# Side-chain swaps in an antibody Fv against a Pantoea Mrr domain protein

The target is a restriction endonuclease type IV Mrr domain-containing protein from Pantoea.

Target sequence (residues unprefixed below): MNSSDQAVISATSFTQAATLLEQSSRAHVQLSWNISGDEFFRLVNLVKQGSEMSIEKEEDVFWLTQK

Starting Fv (heavy chain H: and light chain L:, each numbered sequentially): VH: EVQLQESGPSLVKPSQTLSLTCSVTGVSVKDENWNWIRKFPGNKFEYMGYILYNGLTIYNPSLKSRISFTRDTSKNQFYLKLNSVTTEDTATYYCAIMEEGIWGAGTTVTVSS VL: DVVMTQSPVSLPVSLGDQASISCRSSQSVLDSNGNTILHWFLQKPGQSPKLLIYKVSNRASGVPDRFSGSGSGTDFTFKISRVEAEDLGVYFCFQFPQPLWTFGGGTKLEIK

The two are predicted to dock like this:
Amino acid sequence: MNSSDQAVISATSFTQAATLLEQSSRAHVQLSWNISGDEFFRLVNLVKQGSEMSIEKEEDVFWLTQK
Amino acid sequence: EVQLQESGPSLVKPSQTLSLTCSVTGVSVKDENWNWIRKFPGNKFEYMGYILYNGLTIYNPSLKSRISFTRDTSKNQFYLKLNSVTTEDTATYYCAIMEEGIWGAGTTVTVSS
Amino acid sequence: DVVMTQSPVSLPVSLGDQASISCRSSQSVLDSNGNTILHWFLQKPGQSPKLLIYKVSNRASGVPDRFSGSGSGTDFTFKISRVEAEDLGVYFCFQFPQPLWTFGGGTKLEIK
């Protein structure tokens, strides 16, 4: 299966995911840790504040993707 | 001030679809993350799921085959459909913004022949 | 999946008494800094639930200081130092171990 032109990164912590989001990375970022609801809604709020990324779900896995 | 109000039928027959509406004032439905929760007789709560500000839905796996959420930004409402109900779906249903601690007053639905 | 157990199921008190409610979780739920997460809300008859305590021990806005929470790991306690009539209702613990909320079974605080 072919990926898009985006790099694919597996984020393993809230800090890594937040950093990638702040950098407005063109990566397709998988949220790959046992994310708590608190962390999840913190990420949702960070994504909401930004303009270039969105939070998506594919097959019960959460991703940060370019809009 | 943000206010939420649930509405829909108080009585539904088994095998039918339960449809509920959450009407929102004080904030746009597109600007928050919206939740449905139900409380069974005996004070047992069950979280049903979310519809996020961007329209993404997240459902409780125990309900995922029967449940759907939608919203209508022009009416400032969001909706719950629960298919194929049984008497075990008898509960008070709440809409909420959980991270703000804002809940509707709840609407009681009885599933009975 | 996380299972939460509250005790007691019913807690009769006199006004002015201290009240203490226990909540135990089958798994520890942590934030990204390793801090334990557990929350408490109150539902009075005919009213919407109200958040009282978040992240174990932090009082929500407008919640009186007679309400407190403590605990760590899987064992948590909620206390009211002096029960007032307005405190009557059902208290619930809850956690957010994934983007789905998990609730305790409730403790009814009632007057003897």

Every structure and binding outcome here is predicted by computer, and none has been measured.

## 1. L:proline 97 to aspartate

L:Pro97, in CDR-L3 of the starting design, only grazes target Ile35, Ser36 and Gly37. The predicted effect of swapping it for aspartate is strongly detrimental to binding, so the starting design remains the current lead.

The variant cannot be placed reliably on the target, which leaves no new contacts to inspect. A charge may be costly here, since a charged group that loses its surrounding water needs a partner to compensate.

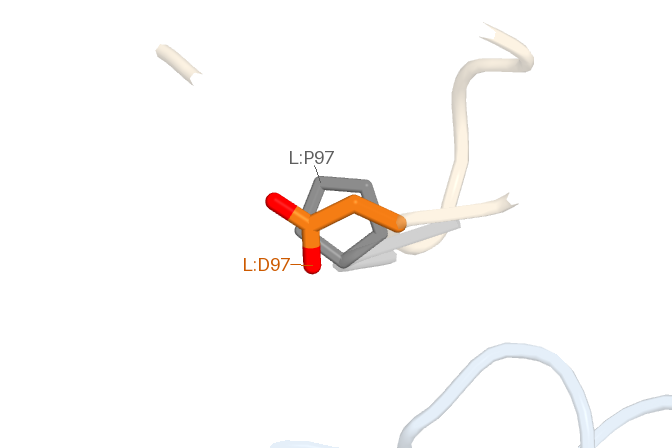
L:proline 97 to aspartate, with the old side chain gray and the new one orange; target residues, otherwise blue, are too distant to be drawn. Each close-up shows one of several predicted models, with close polar atoms joined by dashes; some don't hold up in repeat predictions, and the text doesn't count them.

## 2. H:tyrosine 50 to phenylalanine

H:Tyr50, in CDR-H2, rests against Phe41 on a target helix, and the swap removes only its hydroxyl. Against the current lead, this variant likely wins on binding, and it becomes the new lead.

H:Phe50 meets both target Phe40 and Phe41, and a less polar ring probably suits this aromatic pair better. Among several other shifts, H:Asn33 gains a hydrogen bond to target Asn45, and H:Ile58 moves from target Phe40 to Lys57.

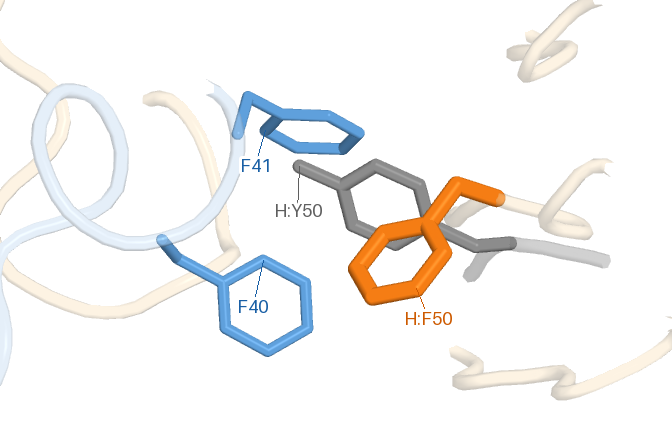
H:tyrosine 50 to phenylalanine, beside target Phe40 and Phe41.

## 3. H:asparagine 35 to arginine

H:Asn35, in CDR-H1, makes only faint contact with target Phe41. When arginine is modeled there, the complex is destabilized, and the swap is dropped.

H:Arg35 does reach Phe41, but H:Asn33 loses both its contact with that ring and its hydrogen bond to target Asn45. The long, charged side chain seems to crowd its neighbor beside a hydrophobic patch.

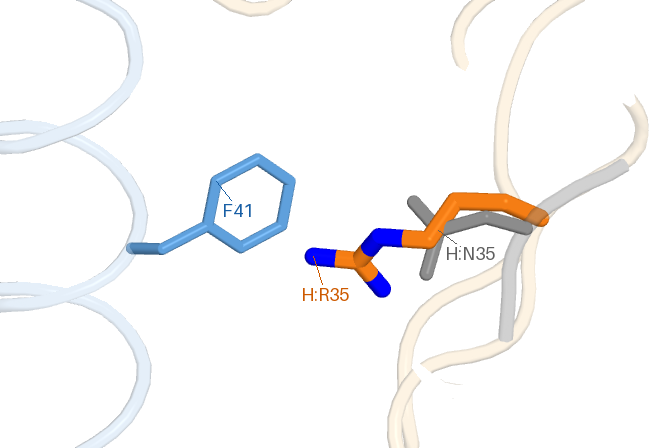
H:asparagine 35 to arginine, beside target Phe41.

## 4. L:isoleucine 37 to leucine and L:phenylalanine 96 to histidine

L:Ile37, in CDR-L1, brushes target Ser36 and Asp38. L:Phe96, in CDR-L3, lies against target Gly37 and Phe41 and shares a backbone hydrogen bond with Gly37. With both swaps, engagement with the target likely intensifies, making this variant the current lead.

L:Leu37 settles against Asp38, while L:His96 keeps the Gly37 interactions but leaves Phe41. L:Gln98 adds a backbone hydrogen bond to Gly37, though hydrogen bonds elsewhere are lost. The light chain may fit the start of the helix better, but this variant alone cannot credit either swap.

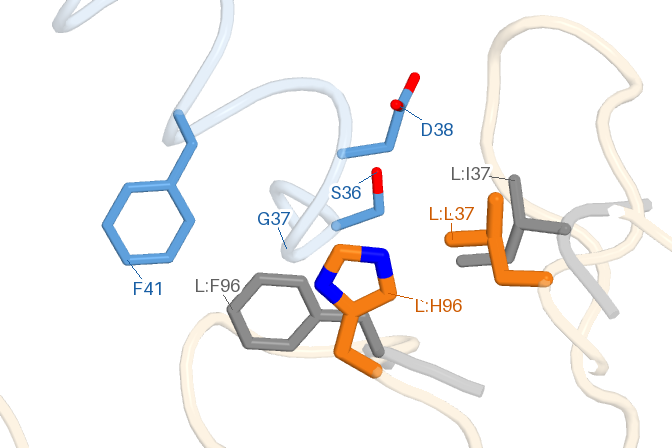
L:isoleucine 37 to leucine and L:phenylalanine 96 to histidine, with target Ser36, Gly37, Asp38 and Phe41.

## 5. H:aspartate 31 to tyrosine and L:asparagine 33 to lysine

H:Asp31, in CDR-H1, hydrogen-bonds through its backbone to target Lys48, and L:Asn33, in CDR-L1, just reaches target Arg42. The pair of swaps greatly weakens predicted affinity, and neither is kept.

H:Tyr31 preserves the backbone bond, while L:Lys33 puts a positive charge near Arg42. Repulsion plausibly contributes, although the two swaps are not separated here.

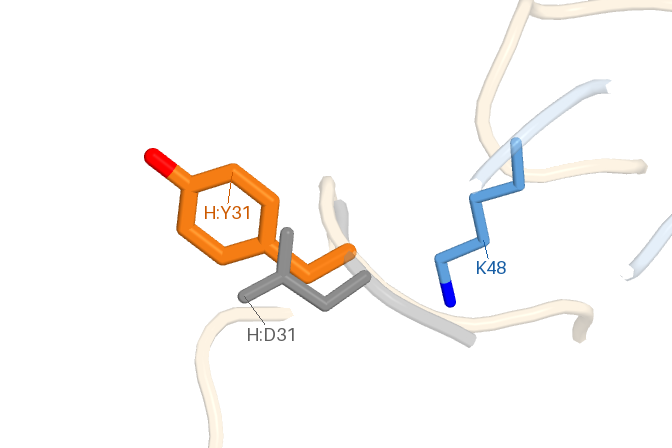
H:aspartate 31 to tyrosine, beside target Lys48.

## 6. H:tyrosine 53 to arginine and L:proline 97 to arginine

H:Tyr53, in CDR-H2, leans on target Val44 and Lys48, while L:Pro97 skims target Ile35, Ser36 and Gly37. For the double arginine variant, the computed strength of binding shrinks sharply, and the current lead stands.

No trustworthy arrangement of the complex emerges. H:Arg53 would replace an aromatic surface with a positive charge near Lys48, and L:Arg97 again puts a charge where aspartate fared badly. Either or both could be responsible.

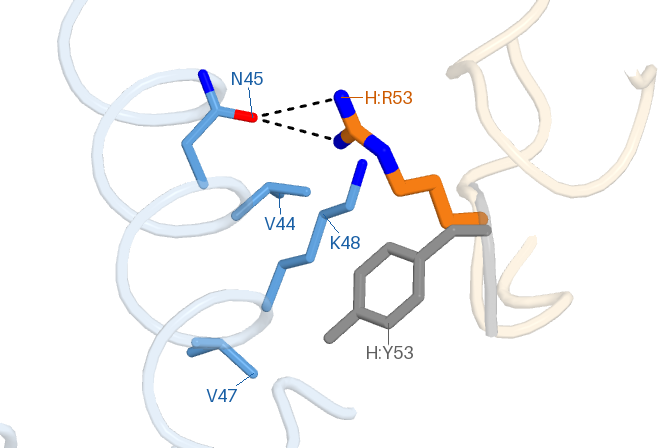
H:tyrosine 53 to arginine, with target Val44, Asn45, Val47 and Lys48.

## 7. H:glutamate 99 to tryptophan

H:Glu99, in CDR-H3, has only a glancing contact with target Phe41 in the current lead. The modeled effect of tryptophan on binding is detrimental, so glutamate stays.

H:Trp99 spreads over target Asp38, Phe41 and Arg42, and L:His96 gains a hydrogen bond to the Asp38 backbone. These contacts do not explain the loss: touching more of the target need not mean fitting it better.

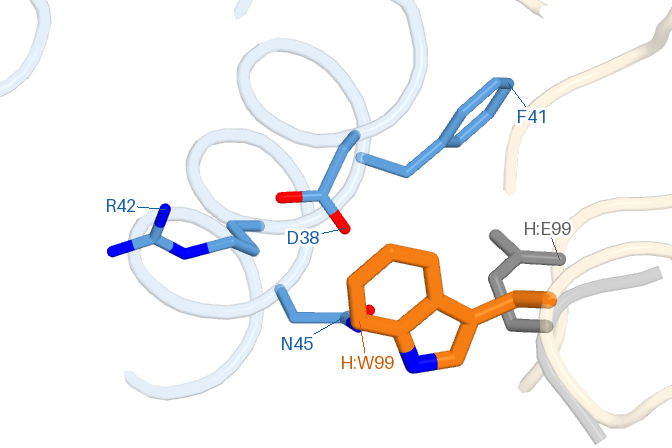
H:glutamate 99 to tryptophan, with target Asp38, Phe41, Arg42 and Asn45.

## 8. H:tyrosine 53 to aspartate

This swap replaces the H:Tyr53 ring, which covers target Val44 and Lys48, with a short acid. Against the current lead, it likely loses on binding by a wide margin and is set aside.

The prediction gives no dependable binding position. Although aspartate could in principle pair with Lys48, this spot probably needs a broad surface against Val44 and the lysine's hydrocarbon stem.

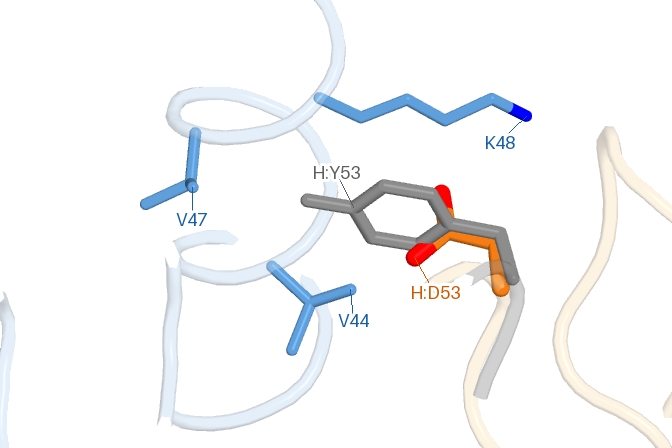
H:tyrosine 53 to aspartate, overlaid on the current lead's pose, with target Val44, Val47 and Lys48.

## 9. L:histidine 96 to phenylalanine

L:His96 sits against target Gly37 and bonds to its backbone. This swap restores the original phenylalanine while keeping L:Leu37. When it is modeled, the complex is destabilized, so histidine is retained.

L:Phe96 keeps the Gly37 interactions and adds target Asp38 and Phe41, but the backbone bond from L:Gln98 to Gly37 disappears. The reversal isolates a benefit from histidine, whose smaller, polar ring may let the loop sit more comfortably against the helix.

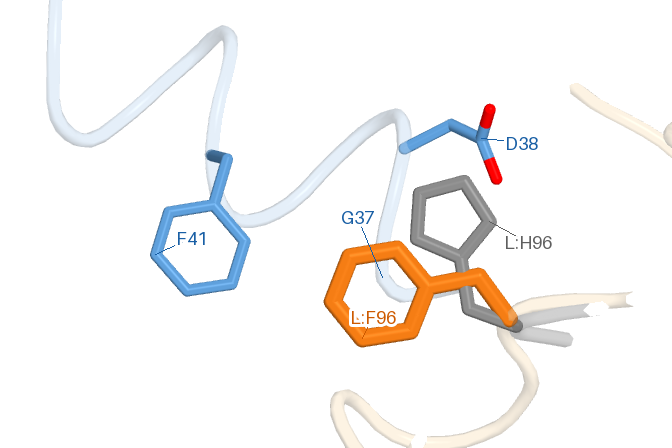
L:histidine 96 to phenylalanine, with target Gly37, Asp38 and Phe41.

## 10. L:leucine 37 to asparagine

L:Leu37 rests on target Asp38. With asparagine in its place, engagement with the target likely remains steady, and the current lead keeps leucine.

L:Asn37 holds the same contact, and L:Ser32 gains hydrogen bonds to target Phe14 and Glu39 without a net benefit. The position appears to accept polar and nonpolar side chains of similar size.

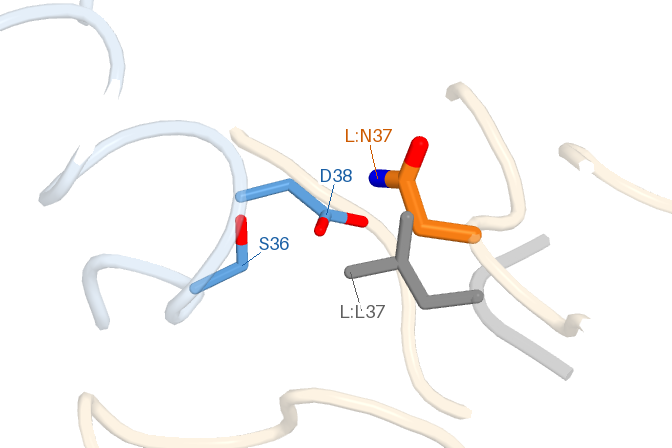
L:leucine 37 to asparagine, beside target Ser36 and Asp38.

## 11. H:aspartate 31 to tyrosine

H:Asp31, whose backbone bonds to target Lys48, is now swapped alone. Tyrosine weakens predicted affinity and is not adopted.

The backbone bond survives, while target Phe62 loses contact with H:Leu56 and gains it with L:Pro99. Removing a negative charge near Lys48 may sacrifice some attraction. The loss is smaller than in variant 5, which suggests that L:Lys33 does additional harm there.

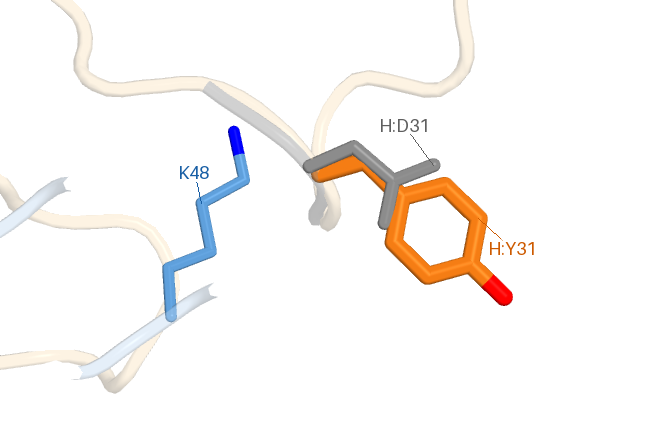
H:aspartate 31 to tyrosine, shown with target Lys48.

## 12. H:asparagine 54 to aspartate

H:Asn54, in CDR-H2, hydrogen-bonds to Ser54 and the backbone of Ile55 on a target strand. For the aspartate variant, the expected strength of binding shrinks greatly, so asparagine stays.

H:Asp54 makes neither bond, and H:Leu56 slips off target Glu56 and Phe62. Aspartate has nearly the same shape as asparagine, but its side chain cannot donate a hydrogen bond, which this strand probably requires. Its charge may also be unwelcome near Glu56.

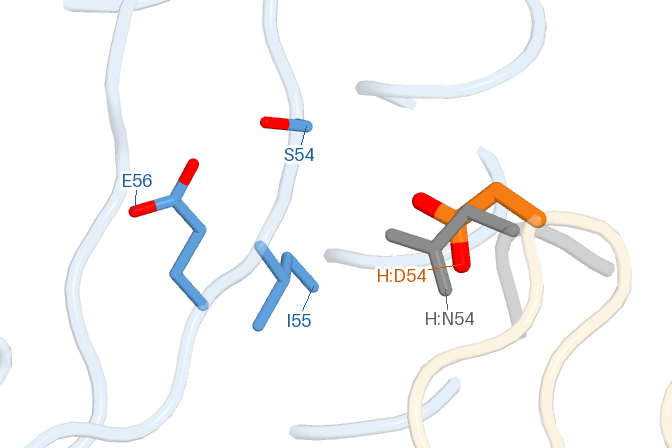
H:asparagine 54 to aspartate, with target Ser54, Ile55 and Glu56.

## 13. H:phenylalanine 50 to valine

H:Phe50 contacts target Phe40 and Phe41, and valine is a smaller hydrophobic alternative. The swap has a detrimental effect on predicted binding, leaving the current lead unchanged.

H:Val50 hardly reaches Phe41. H:Ile58 shifts onto Phe40 and the H:Thr57 backbone bonds to target Lys57, apparently without compensating. Together with variant 2, this suggests that the site favors a nonpolar side chain with the reach of a ring.

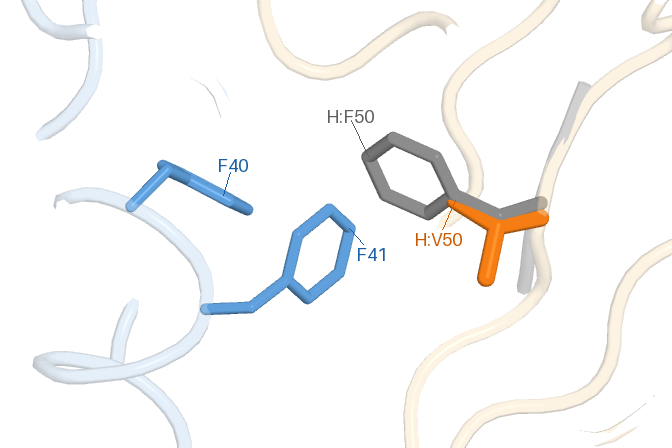
H:phenylalanine 50 to valine, beside target Phe40 and Phe41.

## 14. H:glutamate 32 to threonine and H:leucine 56 to alanine

H:Glu32, in CDR-H1, lightly touches target Lys48, whereas H:Leu56, in CDR-H2, lies across target Ile55, Glu56, Lys57 and Phe62. This variant likely loses heavily on binding against the current lead and is discarded.

Its placement on the target is too uncertain to interpret. Alanine is probably too short to cover the strands as leucine does, but a cost from H:Thr32 cannot be excluded.

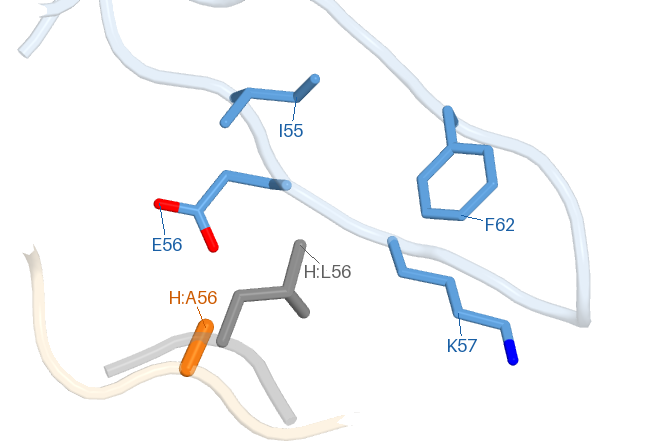
H:leucine 56 to alanine, overlaid on the current lead's pose, with target Ile55, Glu56, Lys57 and Phe62.

## 15. H:leucine 56 to phenylalanine and H:glutamate 99 to tryptophan

Aromatic rings replace both H:Leu56, on the target strands, and H:Glu99, at the edge of target Phe41. When the pair is modeled, the complex is severely destabilized, and neither swap carries forward.

There is no reliable structure to read. Tryptophan alone costs less in variant 7, so H:Phe56 seems to add to the damage, perhaps because a rigid ring fits poorly in leucine's space.

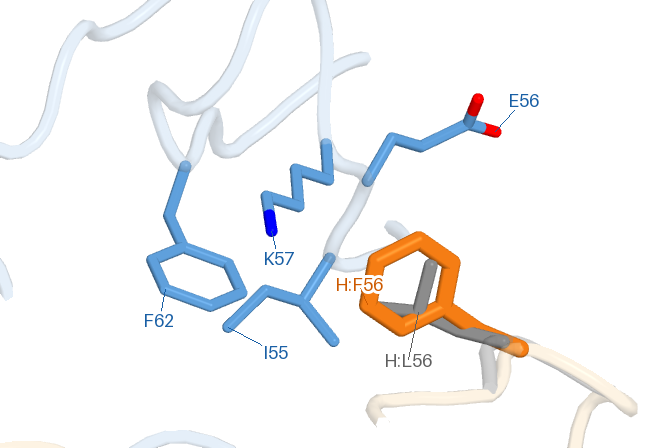
H:leucine 56 to phenylalanine, with target Ile55, Glu56, Lys57 and Phe62.

## 16. H:leucine 52 to proline and H:tyrosine 53 to isoleucine

In CDR-H2, H:Leu52 nestles among target Phe40, Phe41 and Val44, and H:Tyr53 continues along the helix over Val44 and Lys48. This variant's engagement with the target likely fades a great deal, and the current lead holds.

The model finds no convincing way to seat the Fv. Proline may distort the loop and isoleucine may cover less of the helix, but their shares of the loss are unknown.

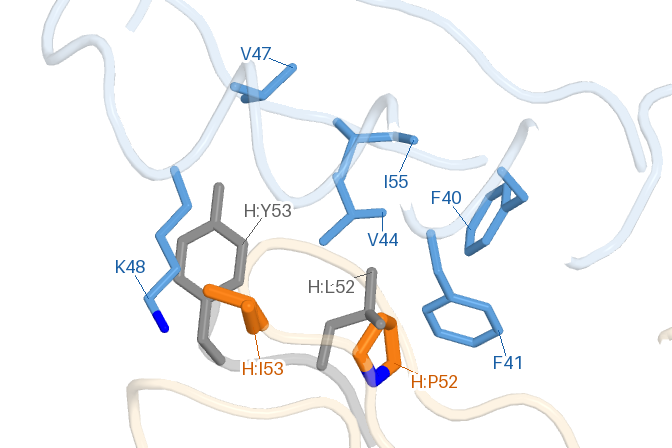
H:leucine 52 to proline and H:tyrosine 53 to isoleucine, overlaid on the current lead's pose, with target residues including Phe40, Phe41, Val44 and Lys48.

## 17. L:proline 97 to isoleucine and L:proline 99 to isoleucine

In CDR-L3, L:Pro97 grazes target Ile35, Ser36 and Gly37, and L:Pro99 rests on target Phe40. Together the swaps improve predicted affinity, and the variant becomes the current lead.

L:Ile99 spans target Phe40 and Phe62, while L:Ile97 stays at the fringe. L:His96 gains a backbone hydrogen bond to target Asp38 as L:Gln98 loses its own to Gly37. Better hydrophobic coverage is a plausible reason, though neither swap is tested alone.

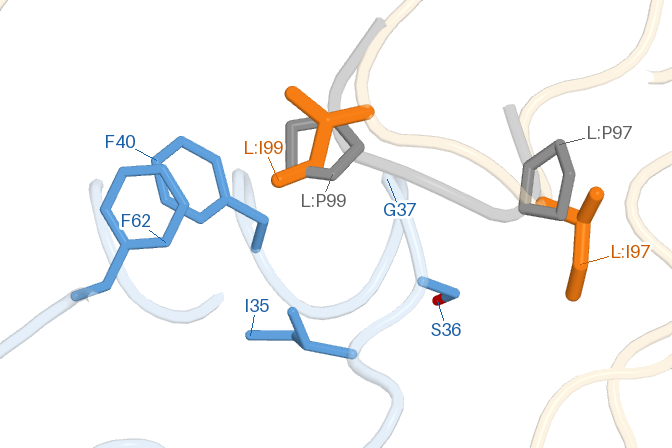
L:proline 97 to isoleucine and L:proline 99 to isoleucine, with target Ile35, Ser36, Gly37, Phe40 and Phe62.

## 18. L:asparagine 35 to aspartate

L:Asn35, in CDR-L1, has marginal contact with target Asp38 and Arg42. For the aspartate variant, the computed strength of binding persists at about the same level, and the current lead keeps asparagine.

L:Asp35 sits near the like charge of Asp38. Exposure to water, or the nearby positive Arg42, may offset the repulsion.

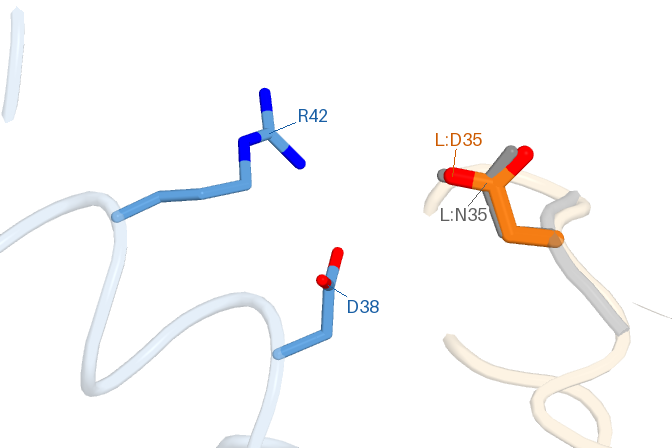
L:asparagine 35 to aspartate, beside target Asp38 and Arg42.

## The resulting design and what the target wants

Variant 17 is the best overall, with a confidently modeled interface and far better predicted binding than the start. It carries H:Phe50, L:Leu37, L:His96, L:Ile97 and L:Ile99.

Final sequence: VH: EVQLQESGPSLVKPSQTLSLTCSVTGVSVKDENWNWIRKFPGNKFEYMGFILYNGLTIYNPSLKSRISFTRDTSKNQFYLKLNSVTTEDTATYYCAIMEEGIWGAGTTVTVSS VL: DVVMTQSPVSLPVSLGDQASISCRSSQSVLDSNGNTLLHWFLQKPGQSPKLLIYKVSNRASGVPDRFSGSGSGTDFTFKISRVEAEDLGVYFCFQHIQILWTFGGGTKLEIK

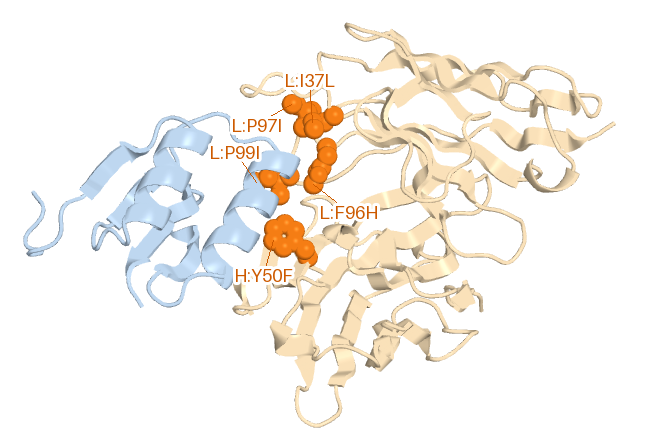
The whole final complex, with the target pale blue, the binder pale orange and side chains that differ from the start as orange spheres.

The predictions favor well-fitted hydrophobic cover over target Phe40, Phe41, Val44 and Phe62. CDR-H2 supplies much of it, through the rings of H:Phe50 and H:Tyr53 and the aliphatic H:Leu52, H:Leu56 and H:Ile58, with L:Ile99 joining from the light chain. Around this core, they favor a neutral hydrogen-bond donor at H:Asn54, facing the target strand, and the compact L:His96, whose backbone bonds to target Gly37 and Asp38. Position L:37 accepts leucine or asparagine, and L:35 asparagine or aspartate.

They disfavor aspartate at H:53, H:54 or L:97, arginine at H:35 and probably lysine at L:33, near target Arg42. They also argue against shrinking H:Phe50, putting large aromatics in place of H:Asp31 or H:Glu99 and, from paired swaps only, resizing H:Leu56 or placing proline at H:52.